Designing a minibinder against a trypanosomatid yippee-like protein

A phenylalanine on one of the target's strands marks this site on Protein yippee-like from Trypanosomatidae. Around it lie a valine, a leucine and a pair of methionines, with arginines, glutamines and acidic residues close by. The binder is a helical miniprotein of 63 residues. All structures and outcomes here are computed, so every statement about binding rests on prediction rather than measurement.

Target sequence: MVRRLRTRLAAPSGGEGGFGCAFCGAHLCVTEDIVSDNFRGRHGKAFLVSRCENTYYGHQEEKQLMTGLHRVRDIFCSNCDQYVGWGYDFAVDEREMYKMQRFVLERQLIRVITHGQLRGALGYSIPEGSITFSLPVARSYTLE

Starting binder: QKKSLEEVIKEIDFDEYEKELKKYLKKNGLSYLGGRGSKKQRKKYYKLVREFSKKYIKKLKSQ

At the start, the binder's first helix lies against target Leu69, Arg71 and Val92. The loop after it and the second helix meet target Phe90, and the third helix runs past target Met97, Met100, Gln101 and Arg102. Each variant is made from the best design so far, called the incumbent, and compared with it. All substitutions are in the binder.

Variant 1. Arg36Gln changes a loop residue that forms a salt bridge with target Glu53 while sitting near the like charge of target Arg51. The substitution is computed to be about neutral, and the starting design remains the incumbent. Gln36 only grazes Arg51. Giving up an attraction and a repulsion together may leave little net change.

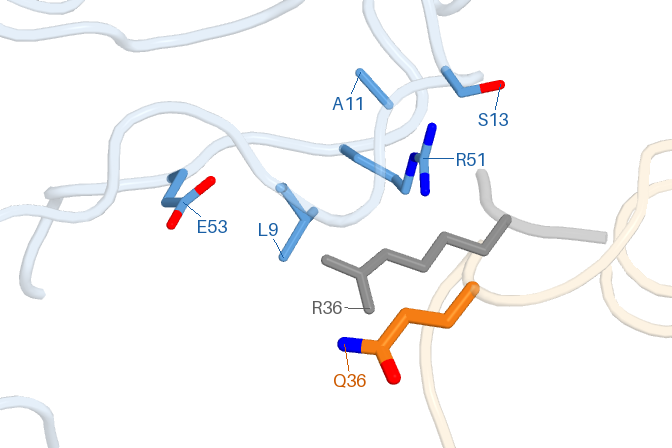
Arg36Gln near target Arg51 and Glu53, with the old side chain in gray, the new one in orange and target residues in blue. Here and below, any dashes link polar atoms that lie close in one sampled model; the text goes by what most predictions agree on, which may be fewer bonds.

Variant 2. Arg36Glu reverses the charge of the same residue, near target Arg51 and Glu53. Again the computed effect is negligible, and the incumbent stays. Glu36 brushes Arg51 without forming a salt bridge. Since positive, neutral and negative side chains fare alike, this loop position probably contributes little.

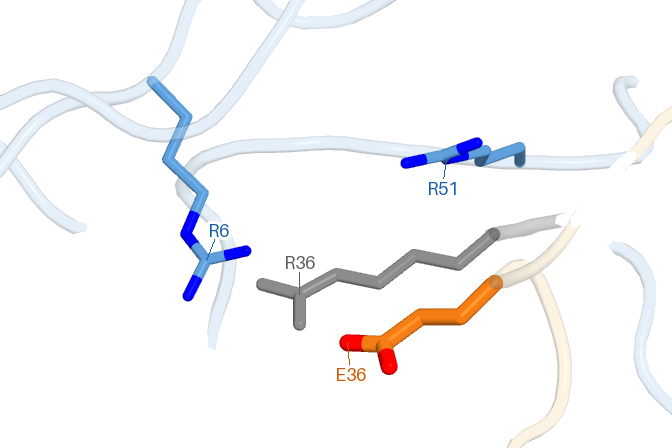
Arg36Glu with target Arg6 and Arg51, the earlier binder superimposed on the new pose.

Variant 3. Leu5Phe + Ile12Thr alters two nonpolar contacts: Leu5 in the first helix rests on target Val92, and Ile12 in the following loop rests on target Phe90. The pair is computed to be unfavorable and is dropped. No reliable binding pose emerges. The ring may be too bulky beside Val92, or threonine may cover Phe90 poorly, but the two effects cannot be separated.

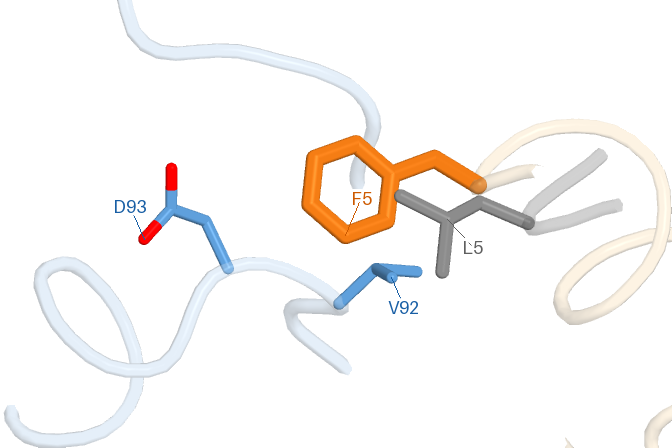
Leu5Phe with target Val92 and Asp93.

Variant 4. Ile57Gln puts a polar side chain in the third helix, where isoleucine touches target Phe90 and Val92. The prediction is essentially unchanged, so the incumbent holds. Gln57 keeps the Val92 contact and hydrogen bonds to that residue's backbone, but both it and binder Ser53 lose Phe90. Binder Tyr32 gains a hydrogen bond to target Gln101, and binder Val49 reaches target Met100. The gains plausibly offset the lost packing.

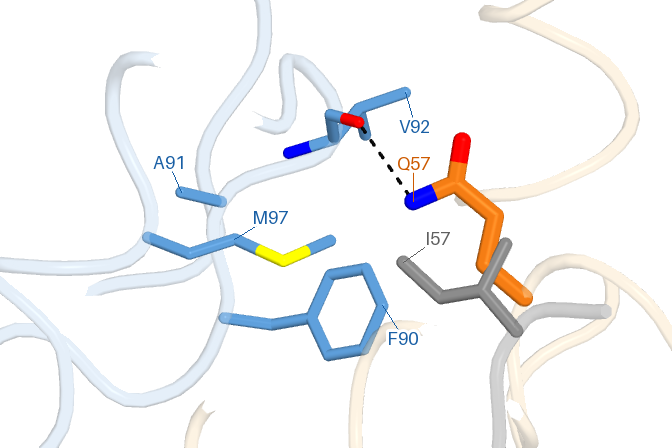
Ile57Gln with target Phe90, Ala91, Val92 and Met97.

Variant 5. Leu5Asn replaces the first-helix leucine on target Val92 with a smaller, polar residue. This is computed to be strongly favorable, and the variant becomes the incumbent. Asn5 still touches Val92, while the backbone of binder Ile12 gains a hydrogen bond to target Arg71 and binder Tyr17 reaches target Met100. Because the gains lie elsewhere, the likely explanation is that asparagine lets the binder settle differently against the site.

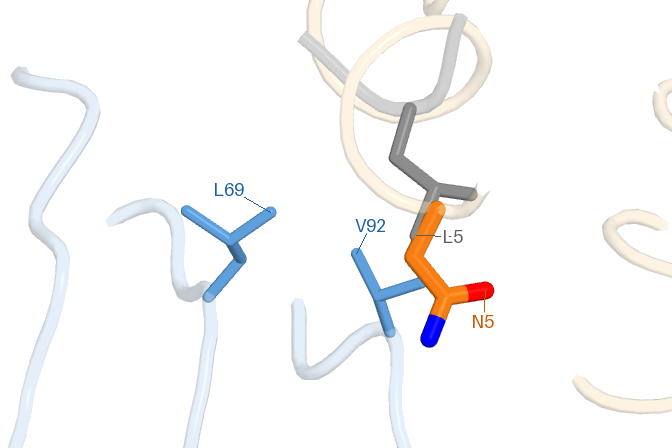
Leu5Asn with target Leu69 and Val92.

Variant 6. Ser53Ile enlarges a small third-helix residue that lies against target Met97 and Met100. The change is computed to be highly unfavorable and is discarded. The model finds no dependable pose. Although methionines usually welcome nonpolar partners, the helix may approach too closely here to fit a branched side chain.

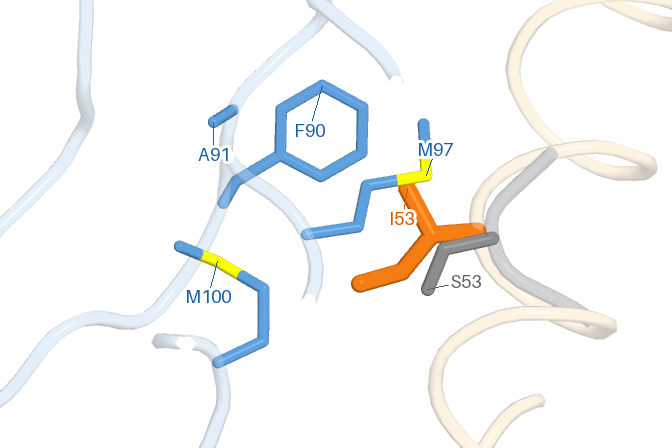
Ser53Ile with target Phe90, Ala91, Met97 and Met100.

Variant 7. Phe14Arg replaces a ring in the second helix that packs against target Gln60 and Asp89. It is computed to be very unfavorable, leaving the incumbent in place. The complex cannot be modelled with confidence. Arginine could in principle pair with Asp89, but target Arg71 and Arg73 are also near, and the ring's packing may be hard to replace.

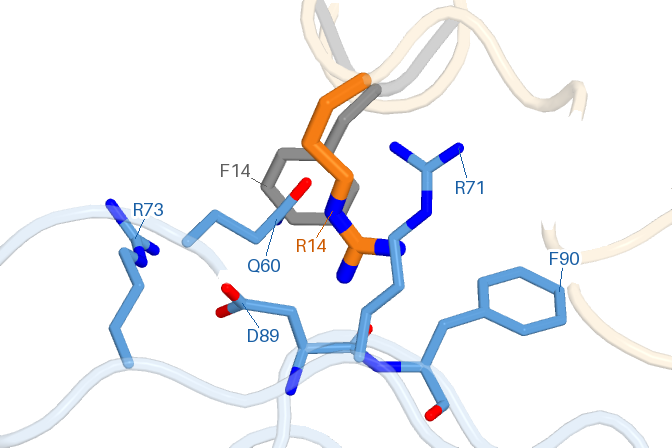
Phe14Arg superimposed on the incumbent's pose, with target Gln60, Arg71, Arg73, Asp89 and Phe90.

Variant 8. Phe14Lys puts a slimmer positive side chain in place of the same ring on target Gln60 and Asp89. The computed result is also strongly unfavorable, and lysine is not kept. Once more the pose is uncertain. Together, the two variants suggest that a nearby aspartate is not reason enough to trade a hydrophobic ring for a flexible cation.

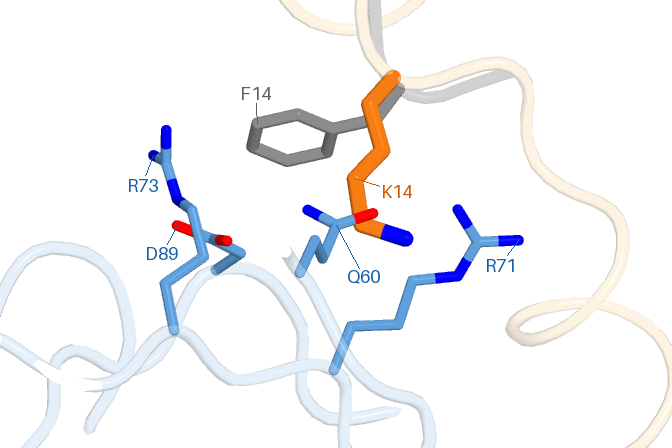
Phe14Lys superimposed on the incumbent's pose, with target Gln60, Arg71, Arg73 and Asp89.

Variant 9. Ile12Met + Ile57Trp changes two residues that touch target Phe90. Ile12 also makes the backbone hydrogen bond to target Arg71, and Ile57 also touches target Met97. The combination is computed to be sharply unfavorable and is set aside. Both new residues reach Phe90, but the Arg71 bond disappears, Trp57 trades Met97 for target Val92, and binder Tyr17 leaves target Met100. A new contact between binder Lys10 and target Glu62 does not compensate. Either substitution could be disturbing the fit around Phe90.

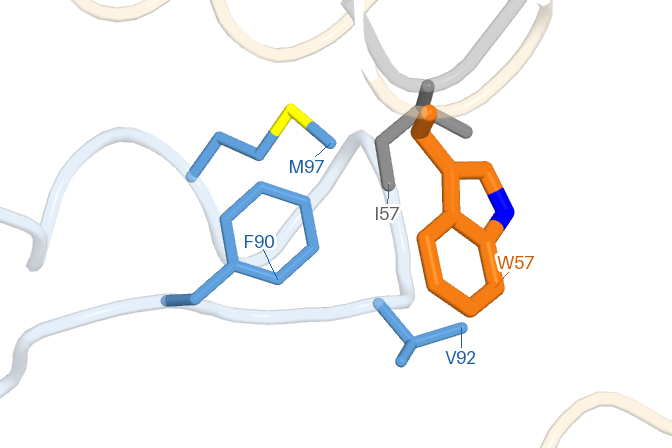
Ile57Trp with target Phe90, Val92 and Met97.

Variant 10. Arg50Trp acts on a third-helix arginine that lies on target Met97 and Tyr98, near the like charge of target Arg102. Tryptophan is computed to be unfavorable by a wide margin, so arginine stays. Trp50 packs against all three residues and hydrogen bonds to the Met97 backbone, while binder Tyr17 loses target Met100. The local contacts look better than before and do not explain the result.

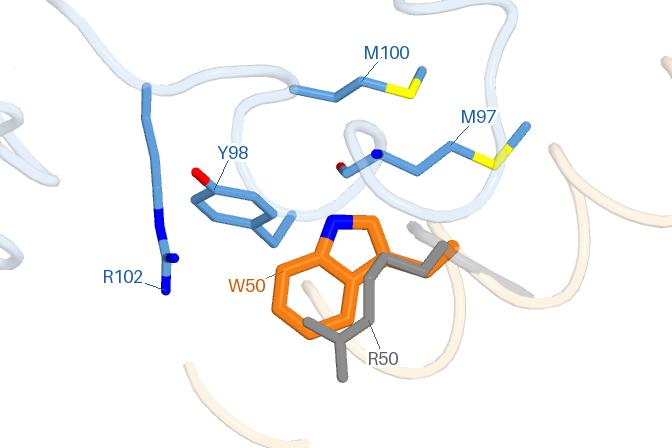
Arg50Trp with target Met97, Tyr98, Met100 and Arg102.

Variant 11. Phe14Tyr + Glu18Phe modifies the second helix, where Phe14 meets target Gln60 and Asp89 and Glu18 only skims target Arg73. Together they are computed to be strongly unfavorable, and neither is retained. There is no trustworthy pose to inspect. The added hydroxyl may fit badly, or a ring at position 18 may suit its polar surroundings less than an acid does.

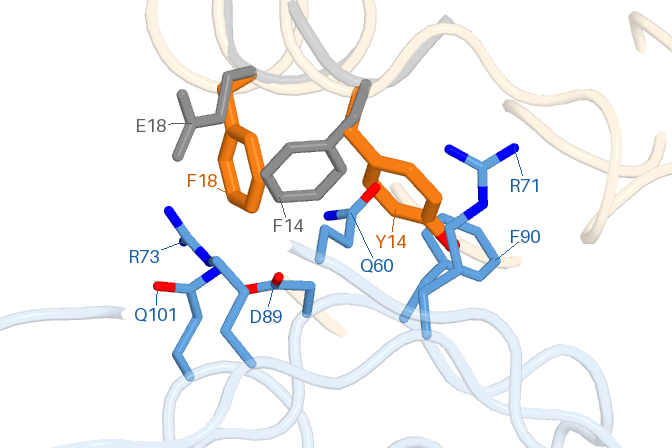
Phe14Tyr + Glu18Phe superimposed on the incumbent's pose, with target Gln60, Arg71, Arg73, Asp89 and Phe90.

Variant 12. Arg42Gln removes a positive charge in the third helix that sits close to target Arg51. The substitution is computed to be favorable and joins Asn5 in the new incumbent. Gln42 makes no stable contact with the target, and binder Arg50 is no longer close to target Arg102. Relief of repulsion is the likely benefit, which shows that a design can improve without adding a contact.

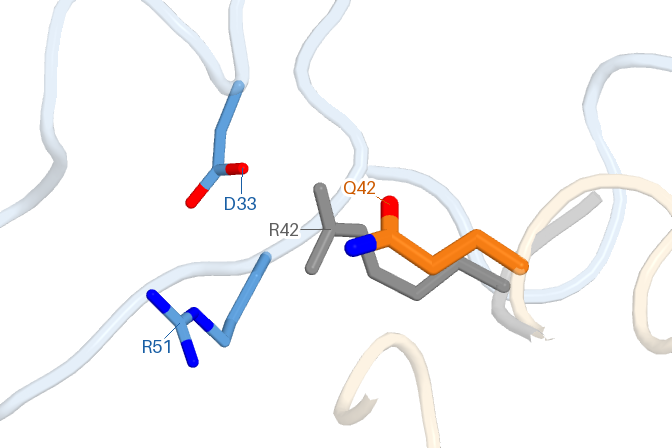
Arg42Gln with target Asp33 and Arg51.

Variant 13. Ile12Val + Phe14Thr shrinks two neighbors. Ile12 packs on target Arg71 and Phe90 and bonds to Arg71 through its backbone, while Phe14 lies on target Gln60 and Asp89. The outcome is computed to be very unfavorable, and the incumbent is unchanged. Val12 preserves the isoleucine's contacts. Thr14 hydrogen bonds to Gln60 and touches Arg71 but leaves Asp89, and binder Ser53 loses Phe90. Binder Val8 gains target Val92, and binder Arg36 regains its salt bridge. Loss of the ring would fit the earlier results at position 14, though valine may share the blame.

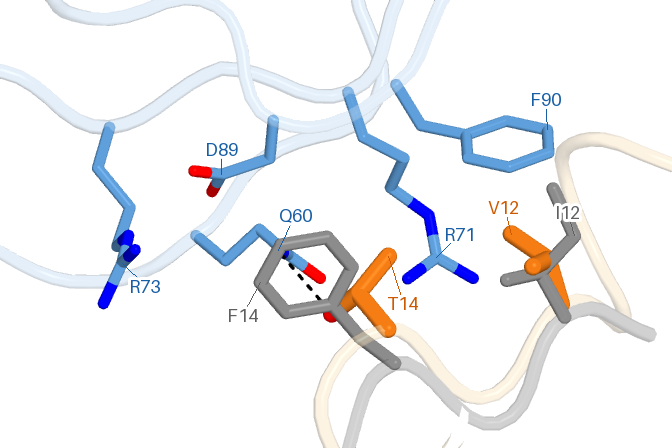
Ile12Val + Phe14Thr with target Gln60, Arg71, Arg73, Asp89 and Phe90.

Variant 14. Tyr46Ser trims a third-helix ring that lies against target Arg102. This is computed to be unfavorable and is not carried forward. Ser46 hydrogen bonds to Arg102, but the binder shifts. Its loop residues Leu33, Gly34 and Arg36 gain contacts, while its Tyr45 loses target Gln101 and its Ile12 stops packing on target Arg71. Serine may be too short to engage Arg102 from the original position.

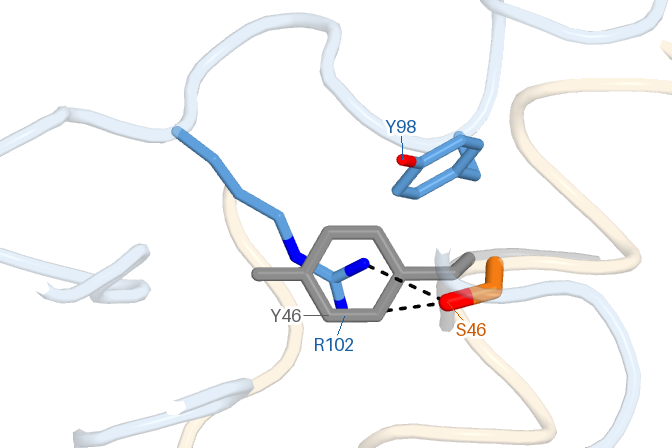
Tyr46Ser with target Tyr98 and Arg102, the earlier binder superimposed on the new pose.

Variant 15. Ile9Phe + Arg36Lys pairs changes in the first helix and a loop. Ile9 touches target Glu62, Leu69, His70, Arg71 and Val92, with a backbone hydrogen bond to Arg71, whereas Arg36 hardly reaches target Arg51. The pair is computed to be favorable, and both enter the incumbent. Phe9 keeps the packing partners and adds target Phe90. Binder Phe14 moves from target Asp89 onto Arg71 and Phe90, and binder Val49 meets target Met100, although positions 9 and 12 lose their bonds to Arg71. Lys36 remains marginal, so fuller packing around Phe90 is the likelier cause, but Phe9 is not tested alone.

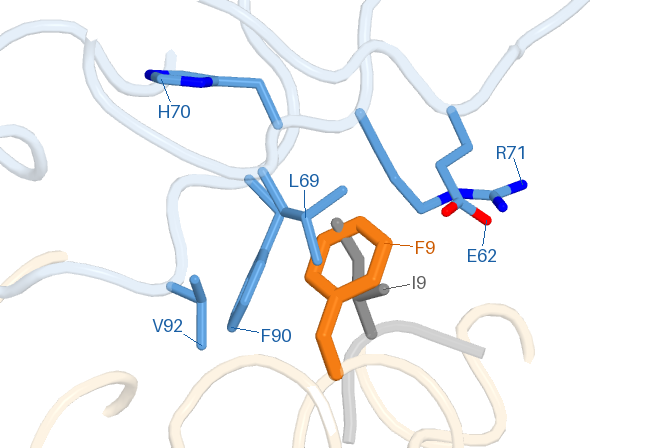
Ile9Phe with target Glu62, Leu69, His70, Arg71, Phe90 and Val92.

Variant 16. Glu6Leu puts a hydrophobic residue where a first-helix glutamate lies against target Leu69. The computed effect is unfavorable, so Glu6 remains. Leu6 scarcely touches Leu69, though binder Tyr46 gains a hydrogen bond to the backbone of target Gln101. The longer glutamate may cover Leu69 with its methylene groups while keeping its charge in water.

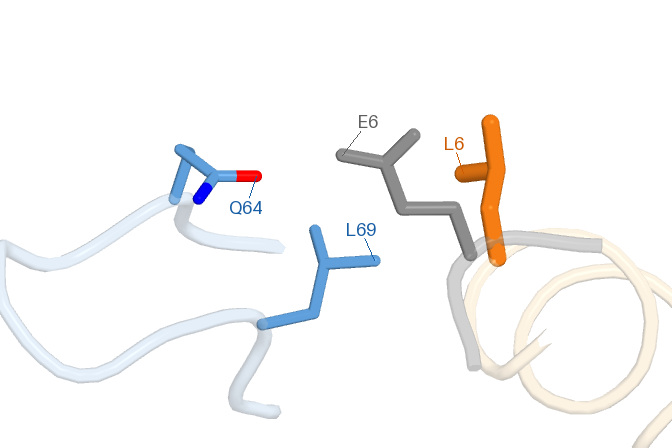
Glu6Leu with target Gln64 and Leu69.

Variant 17. Tyr46Glu + Ile57Val changes two third-helix residues. Tyr46 packs on target Ser50, Gln101 and Arg102 and bonds to the Ser50 backbone, and Ile57 touches target Phe90, Val92 and Met97. This variant is computed to be favorable and takes over as incumbent. Glu46 forms a salt bridge with Arg102, and Val57 keeps the isoleucine's partners. Binder Gln42 picks up the Ser50 bond and packs on target Arg51, while binder Val8 meets Val92. Glutamate offers reach and charge that serine lacks, which may explain the gain, although the valine could also contribute.

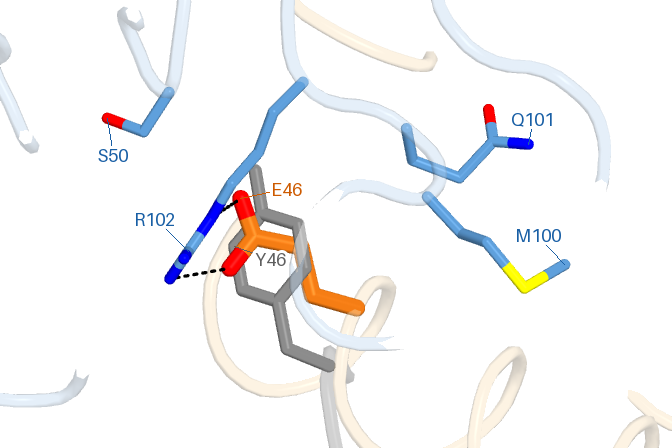
Tyr46Glu with target Ser50, Met100, Gln101 and Arg102.

Variant 18. Val8Gln swaps the first-helix valine on target Val92 for a longer, polar residue. The change is computed to be strongly unfavorable and is rejected. No pose is predicted with confidence. Glutamine probably disrupts a close nonpolar fit, even though Val92 accepts polar neighbors at binder positions 5 and 57.

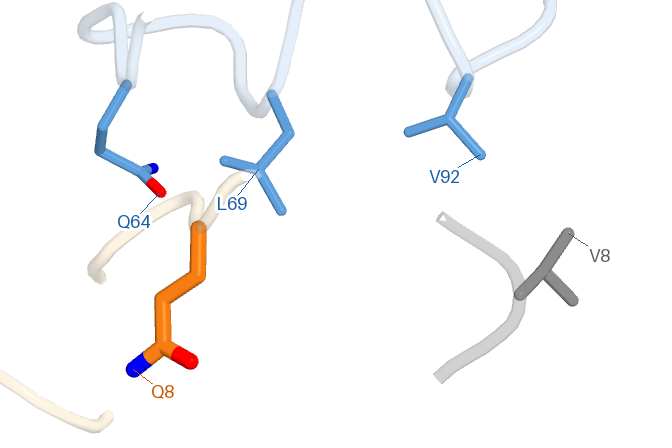
Val8Gln superimposed on the incumbent's pose, with target Gln64, Leu69 and Val92.

The best design overall is variant 17, carrying Leu5Asn + Ile9Phe + Arg36Lys + Arg42Gln + Tyr46Glu + Ile57Val. It is computed to be far more favorable than the start, and its interface is modelled with confidence.

Final binder: QKKSNEEVFKEIDFDEYEKELKKYLKKNGLSYLGGKGSKKQQKKYEKLVREFSKKYVKKLKSQ

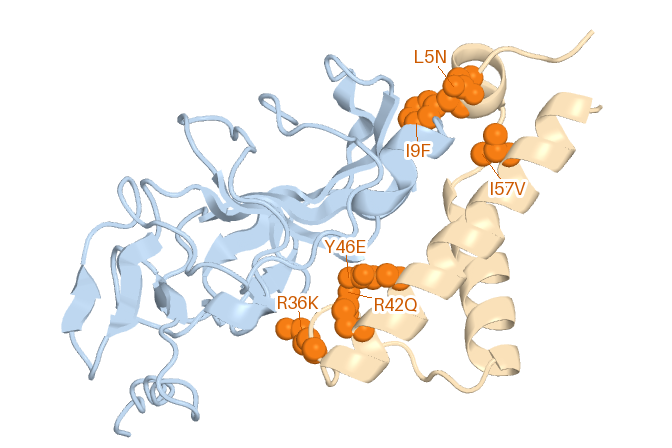
The whole final complex, with the target in pale blue, the binder in pale orange and the side chains that differ from the start as orange spheres.

Against this target, the predictions favor a close-fitting nonpolar cluster around its Phe90 and Val92. Binder Phe9, Ile12, Phe14, Tyr17 and Val57 gather on Phe90, and Val8, Phe9 and Val57 cover Val92. Position 14 is best left as phenylalanine, since every variant that replaces it fares much worse. Position 8 prefers valine to glutamine, whereas positions 5 and 6 do better with asparagine and glutamate than with leucine. Facing target Met97 and Met100, the predictions favor a small residue at binder position 53 and arginine over tryptophan at 50.

Along the target's basic edge, they favor neutral glutamine at binder position 42 near Arg51 and, with less certainty, glutamate at 46 opposite Arg102. Binder Tyr45 bonds to target Gln101, and the final model adds salt bridges from binder Lys39 and Lys54 to target Glu32 and Glu94, though none of these residues is varied. Binder position 36 appears tolerant. The changes to avoid are positive charge at 14 or 42, serine at 46, and added bulk against the target's methionines, even where it seems to offer more contact.